User: The target is a nucleotidyltransferase from Cyanobacteriota.

Target sequence: MKIDELLHEKREKILQIAQKHGAYNVRIFDLGVQDKPQLDEEVDFLVNLEPERSLLDQGGLLMELRDLLGCEVYVFTEAGLQEDYRDRVLKEAIPV

Starting nanobody, numbered sequentially along the chain: QVQLVESGGGLVQAGGSLRLSCTASGYTKSLKIYAWYRQAPGKERELVAAISTSGSTKYADSVKGRFTISRDNTKNTVSLQMDSLKPEDTAVYYCNAFNLYNGPGDQKIFWGQGTQVTVSS

Predicted complex (target, then binder):
């Protein structure tokens, strides 16, 4: 199953898991490593976290999404994006 | 480059106690989260407890009040004190550690080999 089809099939569960951890505005993006993008088995999520949430919520979200999707998953927040790619990620991220 | 070694598992009667320990070695200064997960036969792996390097903790509802996670920075050791054990706590317990940098490729996740905990009735 291709990643975009998997994300579509699991969309409701992705959003439920995100809400459980206080995450909202759930988006995906492709960093676009032009030399060798091998992203069919990787999903990069961009989220916002409610103010009272901690690193443990972000880590728990990452782990549950990996279990749900069965592939490499990374979870990023806007506040923590490194300057080198922050503007591009924010511009290119697409809602789940 | 990071190795996690668990100890302290075993067989115990219901109502008893065990203390699990996990020692991290290698390049550990970047690690921010330590956790214990468990997996019982025929069940999915579940979070038991987590602790951050700042001291924040989180527990599964099923273990609150019975289990305590703690960390010793000087020995790079995370421990899980398990009291009032029940047969449903029977599982393989895994130590987990990682960092959540907000950069691509920075989120490396490490697991221990697992240690069996068996609680007899």
């Amino acid at each position: 199953m291709k990643i975009d089809e998997l994300l579509h099939e699991k969309r409701e569960k992705i959003l439920q898991i995100a809400q459980k951890h206080g995450a909202y505005n759930v988006r995906i993006f492709d960093l676009g490593v032009q030399d060798k993008p091998q992203l069919d088995e990787e999903v990069d999520f961009l989220v916002n976290l409610e103010p009272e949430r901690s690193l443990l919520d972000q880590g728990g979200l990452l782990m549950e999404l990996r279990d749900l999707l069965g592939c490499e998953v990374y979870v990023f927040t806007e506040a923590g994006l490194q300057e080198d790619y922050r503007d591009r990620v924010l511009k290119e991220a697409i809602p789940v | 480059q990071v190795q996690l070694v668990e100890s302290g598992g075993g067989l115990v009667q219901a109502g008893g106690s065990l203390r699990l320990s996990c020692t991290a070695s290698g390049y550990t200064k970047s690690l921010k989260i330590y956790a214990w997960y468990r997996q019982a036969p025929g069940k999915e792996r579940e979070l038991v407890a987590a602790i951050s390097t700042s001291g924040s903790t989180k527990y599964a509802d099923s273990v609150k009040g019975r289990f305590t996670i703690s960390r010793d920075n000087t020995k790079n050791t995370v421990s899980l004190q398990m009291d009032s054990l029940k047969p449903e706590d029977t599982a393989v317990y895994y130590c987990n550690a990682f960092n959540l940098y907000n950069g691509p490729g920075d989120q490396k996740i490490f697991w221990g080999q697992g240690t069996q905990v068996t609680v007899s009735s």

Expert: All structures and changes in binding discussed here are predictions, not measurements.

User: The first round changes the binder's T to L at position 57 and Y to S at position 101. What happens?

Expert: T57 in CDR2 only grazes target L56, and Y101 in CDR3 has no steady contact. The modelled interaction gets stronger, making this the current lead. Neither new residue adds a contact, but binder A50 now rests against target L56. The benefit may be indirect, and neither mutation can be credited alone.

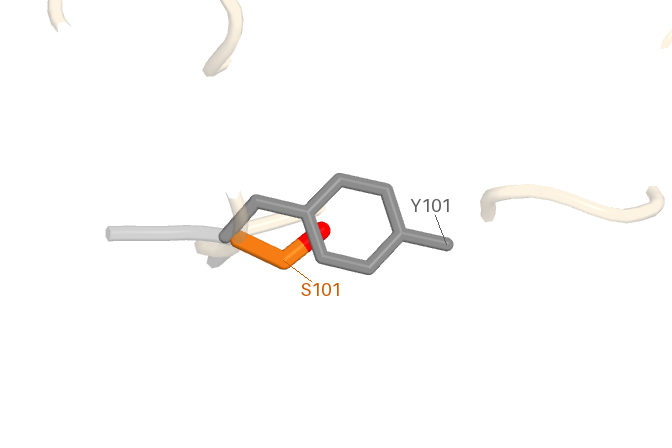
Y to S at position 101, old side chain gray and new orange, with no target residue (blue in close-ups) near enough to draw. Dashes in these pictures mark polar contacts in a single prediction; the text follows the consensus of the predictions, so the two can differ.

User: What about L to V at position 57 with G to E at position 103?

Expert: Binder L57 brushes target L56, while G103 in CDR3 skims target F76, Q82 and Y85. The pair is predicted to be neutral, so the current lead stays. E103 packs against target Q82 and hydrogen-bonds to it, but binder A50 loses target L56, which may offset the gain.

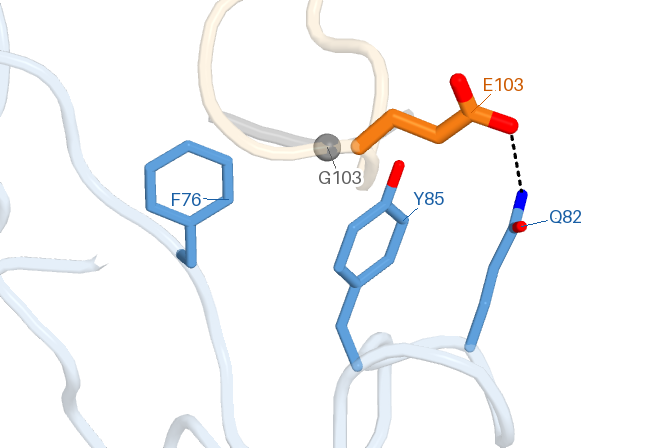
G to E at position 103, with target F76, Q82 and Y85.

User: And L to I at position 57 with I to V at position 109?

Expert: L57 is peripheral, whereas I109 in CDR3 lies against L62, M63 and R66 on a target helix. The modelled interaction is essentially unchanged, and neither mutation is kept. I57 still grazes target L56, and the shorter V109 retains only M63, suggesting that its other contacts are dispensable.

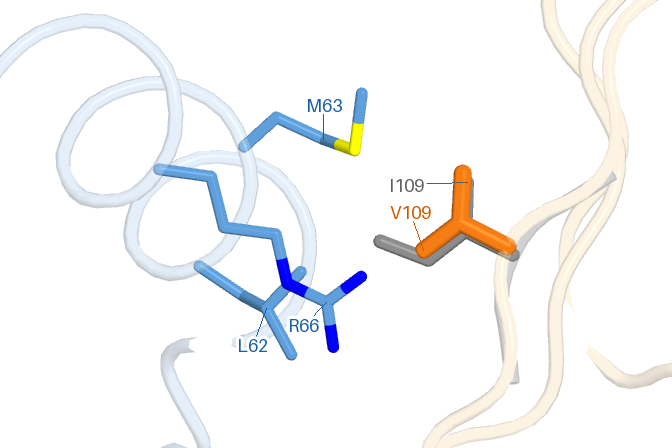
I to V at position 109, with target L62, M63 and R66.

User: How do K to N at position 32 and S to D at position 56 fare?

Expert: K32 in CDR1 touches target L55, and S56 in CDR2 touches target L56. This design outperforms the current lead in silico and replaces it. N32 keeps its contact, while D56 reaches target S54 as well as L56. That added contact or the more negative charge could be responsible.

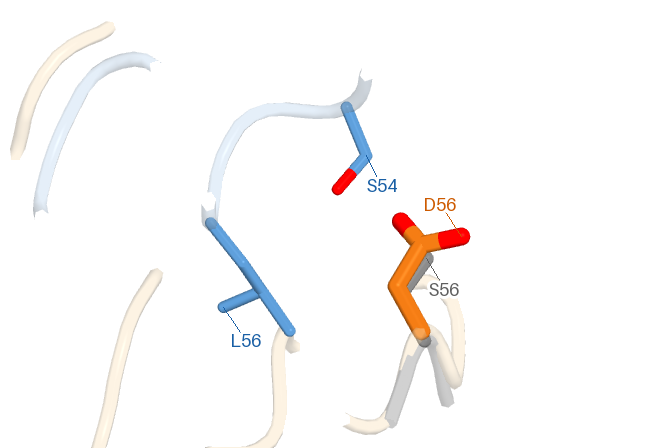
S to D at position 56, with target S54 and L56.

User: What follows from S to T at position 52 and F to H at position 98?

Expert: S52 in CDR2 meets target L56, and F98 in CDR3 covers target G59 and M63. The combination is predicted to destabilize the complex and is dropped. Both replacements keep those partners, but binder A50 loses target L56 and binder D56 loses target S54. Branched threonine may nudge CDR2 aside, though histidine could also contribute.

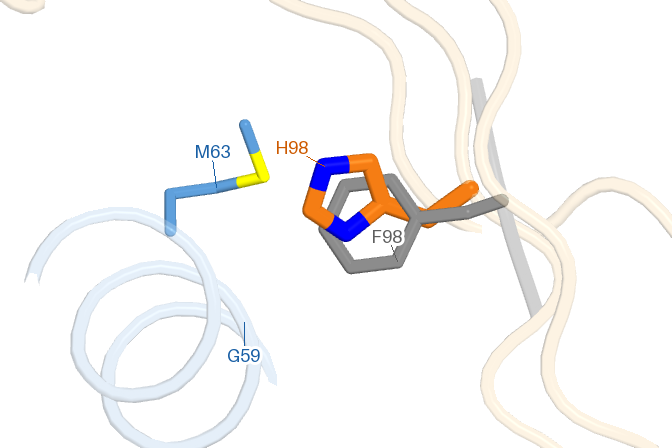
F to H at position 98, with target G59 and M63.

User: Consider N to W at position 32 with Q to V at position 107.

Expert: N32 contacts target L55. Q107 in CDR3 lies against target Y74 and F76 and hydrogen-bonds to the backbone of V75. The modelled interaction gets much weaker, so the current lead stands. W32 still meets L55, but V107 keeps only Y74. Valine's side chain cannot hydrogen-bond to the target strand, a likely cost, although the bulky tryptophan may share the blame.

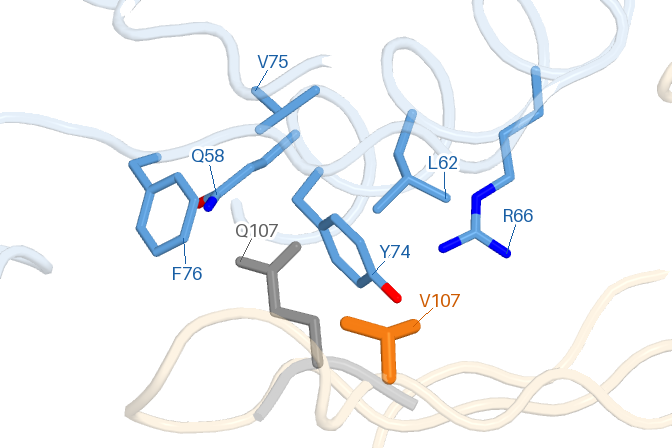
Q to V at position 107, with target Y74, V75 and F76 among the residues drawn.

User: What about F to R at position 98 and G to A at position 105?

Expert: F98 sits over target G59 and M63, and G105 in CDR3 skims target Q34. This round is predicted to be strongly deleterious and is discarded. R98 keeps both partners and adds a hydrogen bond to the G59 backbone, while A105 has no steady contact. The contacts do not explain the loss; burying a charge or restricting a flexible glycine might.

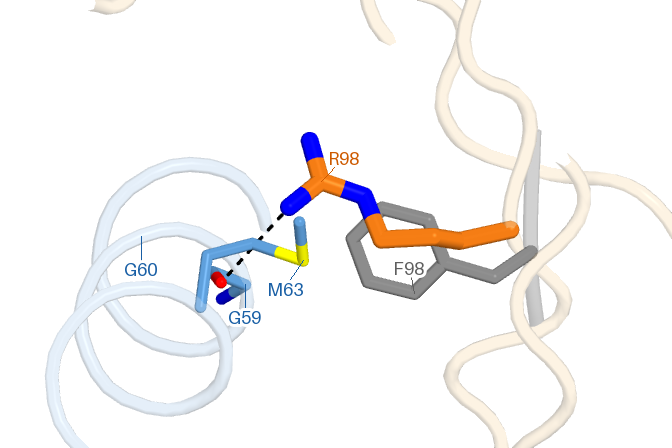
F to R at position 98, with target G59, G60 and M63.

User: And L to F at position 100 with Q to L at position 107?

Expert: L100 in CDR3 touches target L55 and Q58, and Q107 holds the target strand from Y74 to F76. The variant underperforms in silico and is set aside. F100 adds target G59 and L62, while L107 meets L62 and Y74 but gives up F76 and the V75 hydrogen bond. Binder P104 loses target L31, and binder K58 gains target L56 but nears the like-charged target R53. The missing hydrogen bond is again a plausible cause.

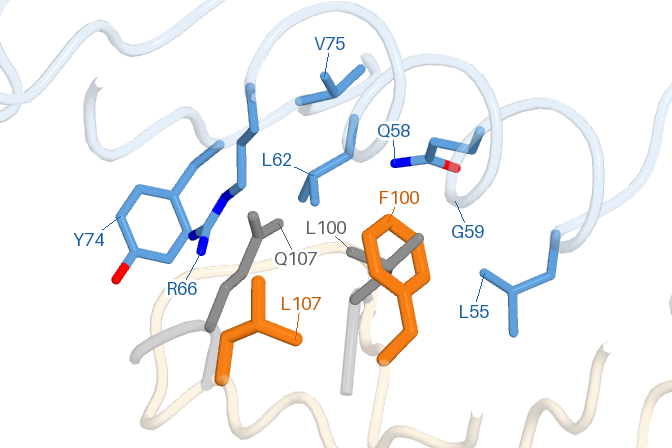
L to F at position 100 and Q to L at position 107, with target residues including L55, Q58, L62, Y74 and V75.

User: How about G to I at position 103 and I to L at position 109?

Expert: G103 lightly touches target F76 and Q82, and I109 rests on target L62, M63 and R66. The modelled interaction gets much stronger, and this becomes the current lead. L109 keeps the same partners, while I103 packs against target Q82 and Y85. Binder N102 gains target L81 and a backbone-to-backbone hydrogen bond with Q82, and binder P104 gains target F29. Isoleucine may settle the loop onto this patch, though its effect is not isolated.

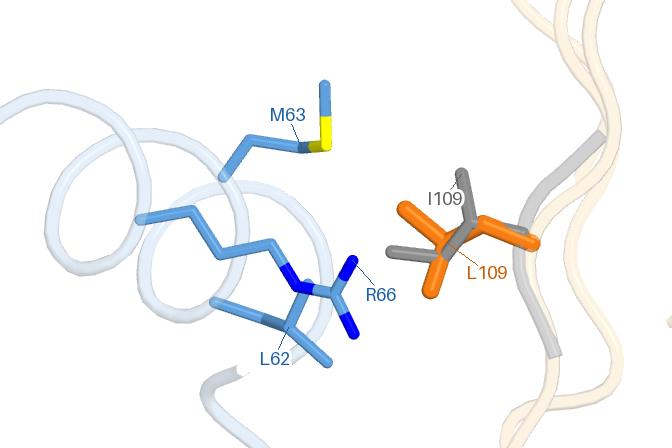
I to L at position 109, with target L62, M63 and R66.

User: What do S to D at position 54 and F to Q at position 98 do?

Expert: Binder S54 in CDR2 has no lasting contact, and F98 covers target G59 and M63. They are predicted to be neutral together and are not kept. D54 stays free, Q98 only brushes the old partners, and binder K58 gains target L56. An aromatic ring at 98 therefore seems not to be essential.

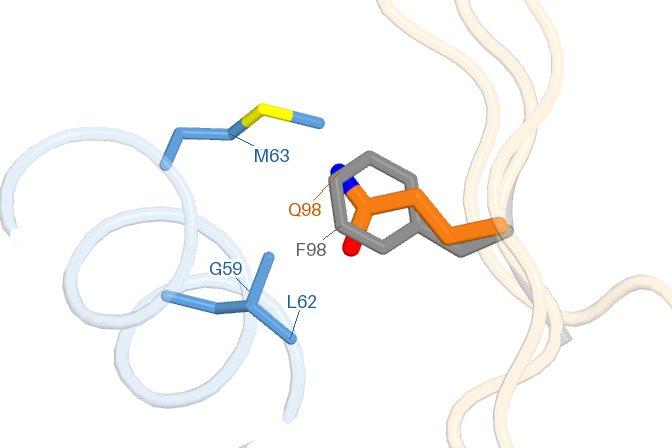
F to Q at position 98, with target G59, L62 and M63.

User: Take K to Y at position 58 with L to V at position 109.

Expert: K58 in CDR2 forms a salt bridge with target D57, and L109 contacts target L62, M63 and R66. In silico, the design is level with the current lead, which stays. Y58 merely grazes target L56, V109 keeps only R66, and framework Y37 loses target M63. The salt bridge apparently contributes little, perhaps because water competes for it.

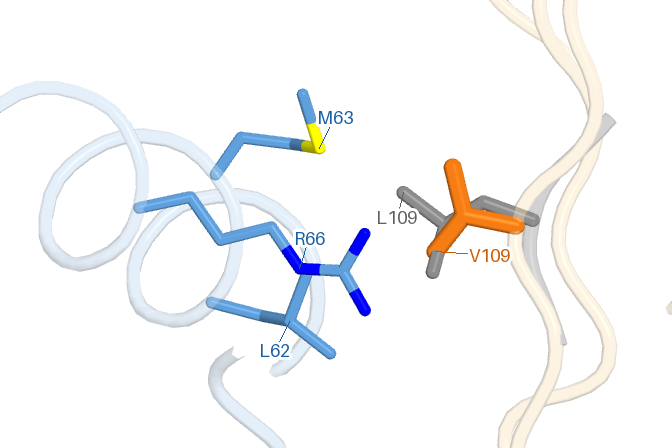
L to V at position 109, with target L62, M63 and R66.

User: And N to G at position 102 with L to D at position 109?

Expert: N102 packs against target G80 and L81 and hydrogen-bonds to the backbones of G80 and Q82. L109 lies on target L62, M63 and R66. Predicted stability hardly moves, so neither mutation is adopted. G102 keeps just the Q82 bond, which needs no side chain. D109 touches M63 and forms a salt bridge with R66. That may compensate for lost packing, including binder Y37 on target M63 and binder F98 on target G59.

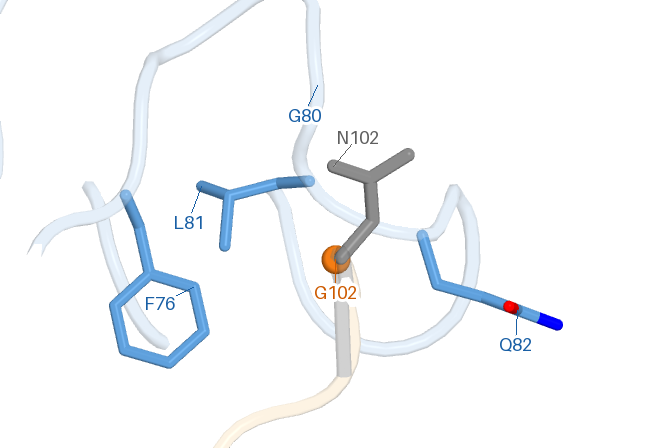
N to G at position 102, with target F76, G80, L81 and Q82.

User: What happens with I to Q at position 33 and S to H at position 52?

Expert: I33 in CDR1 nestles against target L55 and L56, and S52 also meets L56. The pair is predicted to destabilize the complex greatly and is rejected. Q33 keeps only L56, while H52 touches both leucines. Binder N32, A50 and D56 lose target L55, L56 and S54, respectively. Added polarity and bulk probably disrupt the fit around this hydrophobic patch.

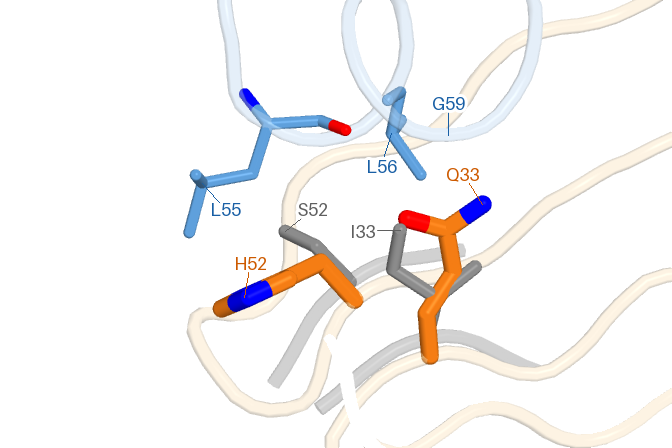
I to Q at position 33 and S to H at position 52, with target L55, L56 and G59.

User: How do F to L at position 98 and S to K at position 101 compare?

Expert: F98 spans target G59 and M63, and S101 skims target F76. The modelled interaction gets weaker, leaving the current lead in place. L98 keeps only M63, K101 still skims F76, and binder N102 loses target L81. Since glutamine at 98 is tolerated with less packing, a shift in CDR3 may matter more than losing G59.

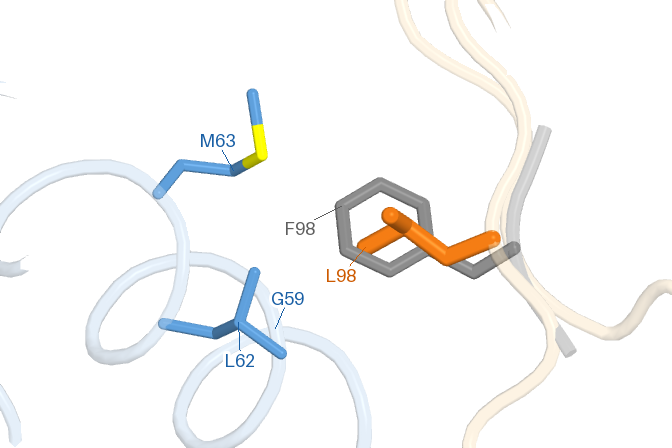
F to L at position 98, with target G59, L62 and M63.

User: What about I to L at position 33 and S to G at position 52?

Expert: I33 contacts target L55 and L56, and S52 shares L56. This round is predicted to be neutral and is not carried forward. L33 keeps only L56, G52 hardly reaches it, and binder D56 loses target S54. A hydrophobic residue at 33 beside a small one at 52 seems sufficient.

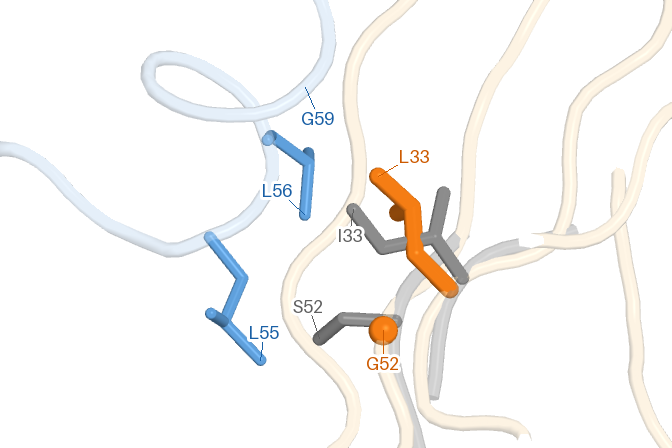
I to L at position 33 and S to G at position 52, with target L55, L56 and G59.

User: And S to A at position 52 with L to P at position 57?

Expert: S52 rests on target L56, which binder L57 only brushes. The design performs about equally in silico, so the current lead remains. A52 touches target L55 and L56, P57 stays marginal, and binder D56 loses target S54 and L56. The gain and losses may cancel.

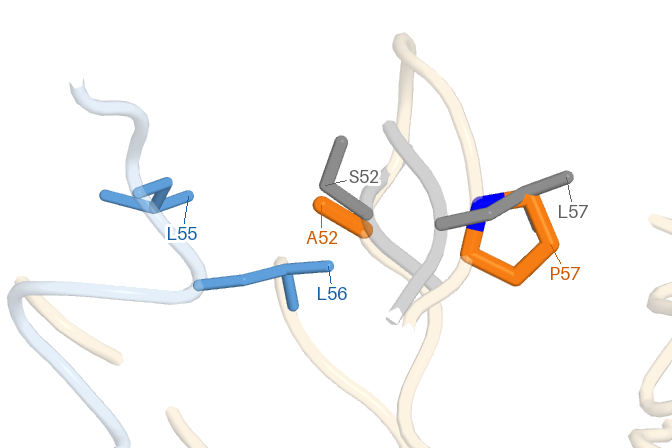
S to A at position 52 and L to P at position 57, with target L55 and L56.

User: What comes of L to I at position 100 and S to D at position 101?

Expert: L100 sits against target L55 and Q58, and S101 grazes target F76. The variant underperforms by a wide margin in silico and is dropped. I100 adds target L62, and D101 has no steady partner. Binder N102 loses target L81 and its hydrogen bonds to G80 and Q82, suggesting that one or both mutations displace the loop.

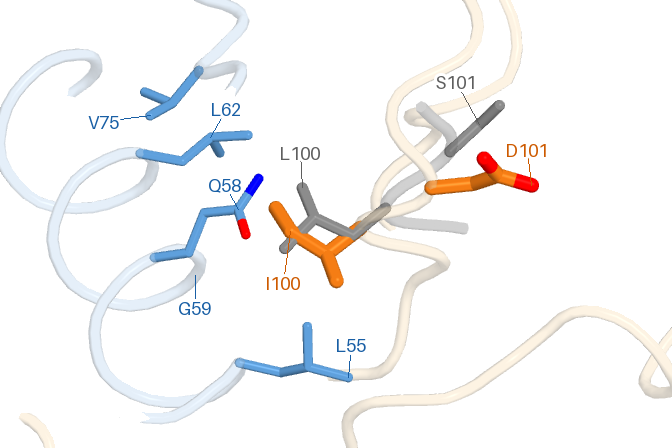
L to I at position 100 and S to D at position 101, with target L55, Q58, G59, L62 and V75.

User: Which design is best overall?

Expert: The design from round nine, which far outperforms the start in silico. It carries N32, D56, L57, S101, I103 and L109.

Final sequence: QVQLVESGGGLVQAGGSLRLSCTASGYTKSLNIYAWYRQAPGKERELVAAISTSGDLKYADSVKGRFTISRDNTKNTVSLQMDSLKPEDTAVYYCNAFNLSNIPGDQKLFWGQGTQVTVSS

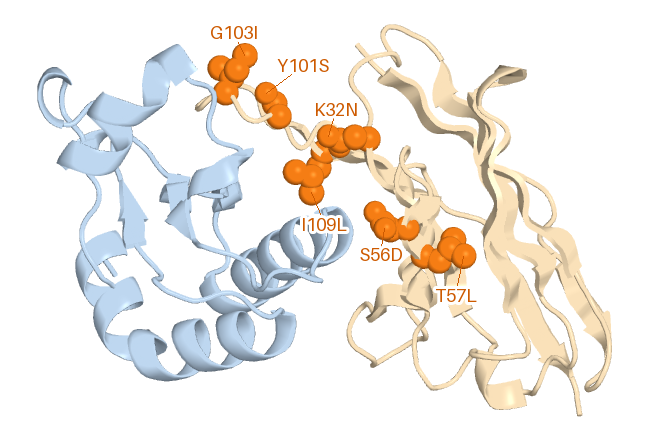
The final complex, target pale blue and binder pale orange, with side chains that differ from the start as orange spheres.

User: What does this target want from a binder?

Expert: The mutations come in pairs, so individual preferences are inferences. Around target L55 and L56, the predictions favor a hydrophobic binder residue at 33 and a small one at 52, accompanied by N32 and D56. Along the target helix, they favor keeping L100 and either F or Q at 98, while 109 accepts aliphatic side chains or an aspartate facing target R66.

Elsewhere in CDR3, they favor glutamine at 107 to bond with the target V75 backbone, hydrophobic I103 and P104 against target Y85, and a backbone at 102 placed to pair with target Q82. They disfavor aliphatic replacements at 107, H, R or L at 98, charge at 101, and polarity at 33 combined with bulk at 52. Extra packing is not predicted to help when it comes at the cost of hydrogen bonds to the target's backbone.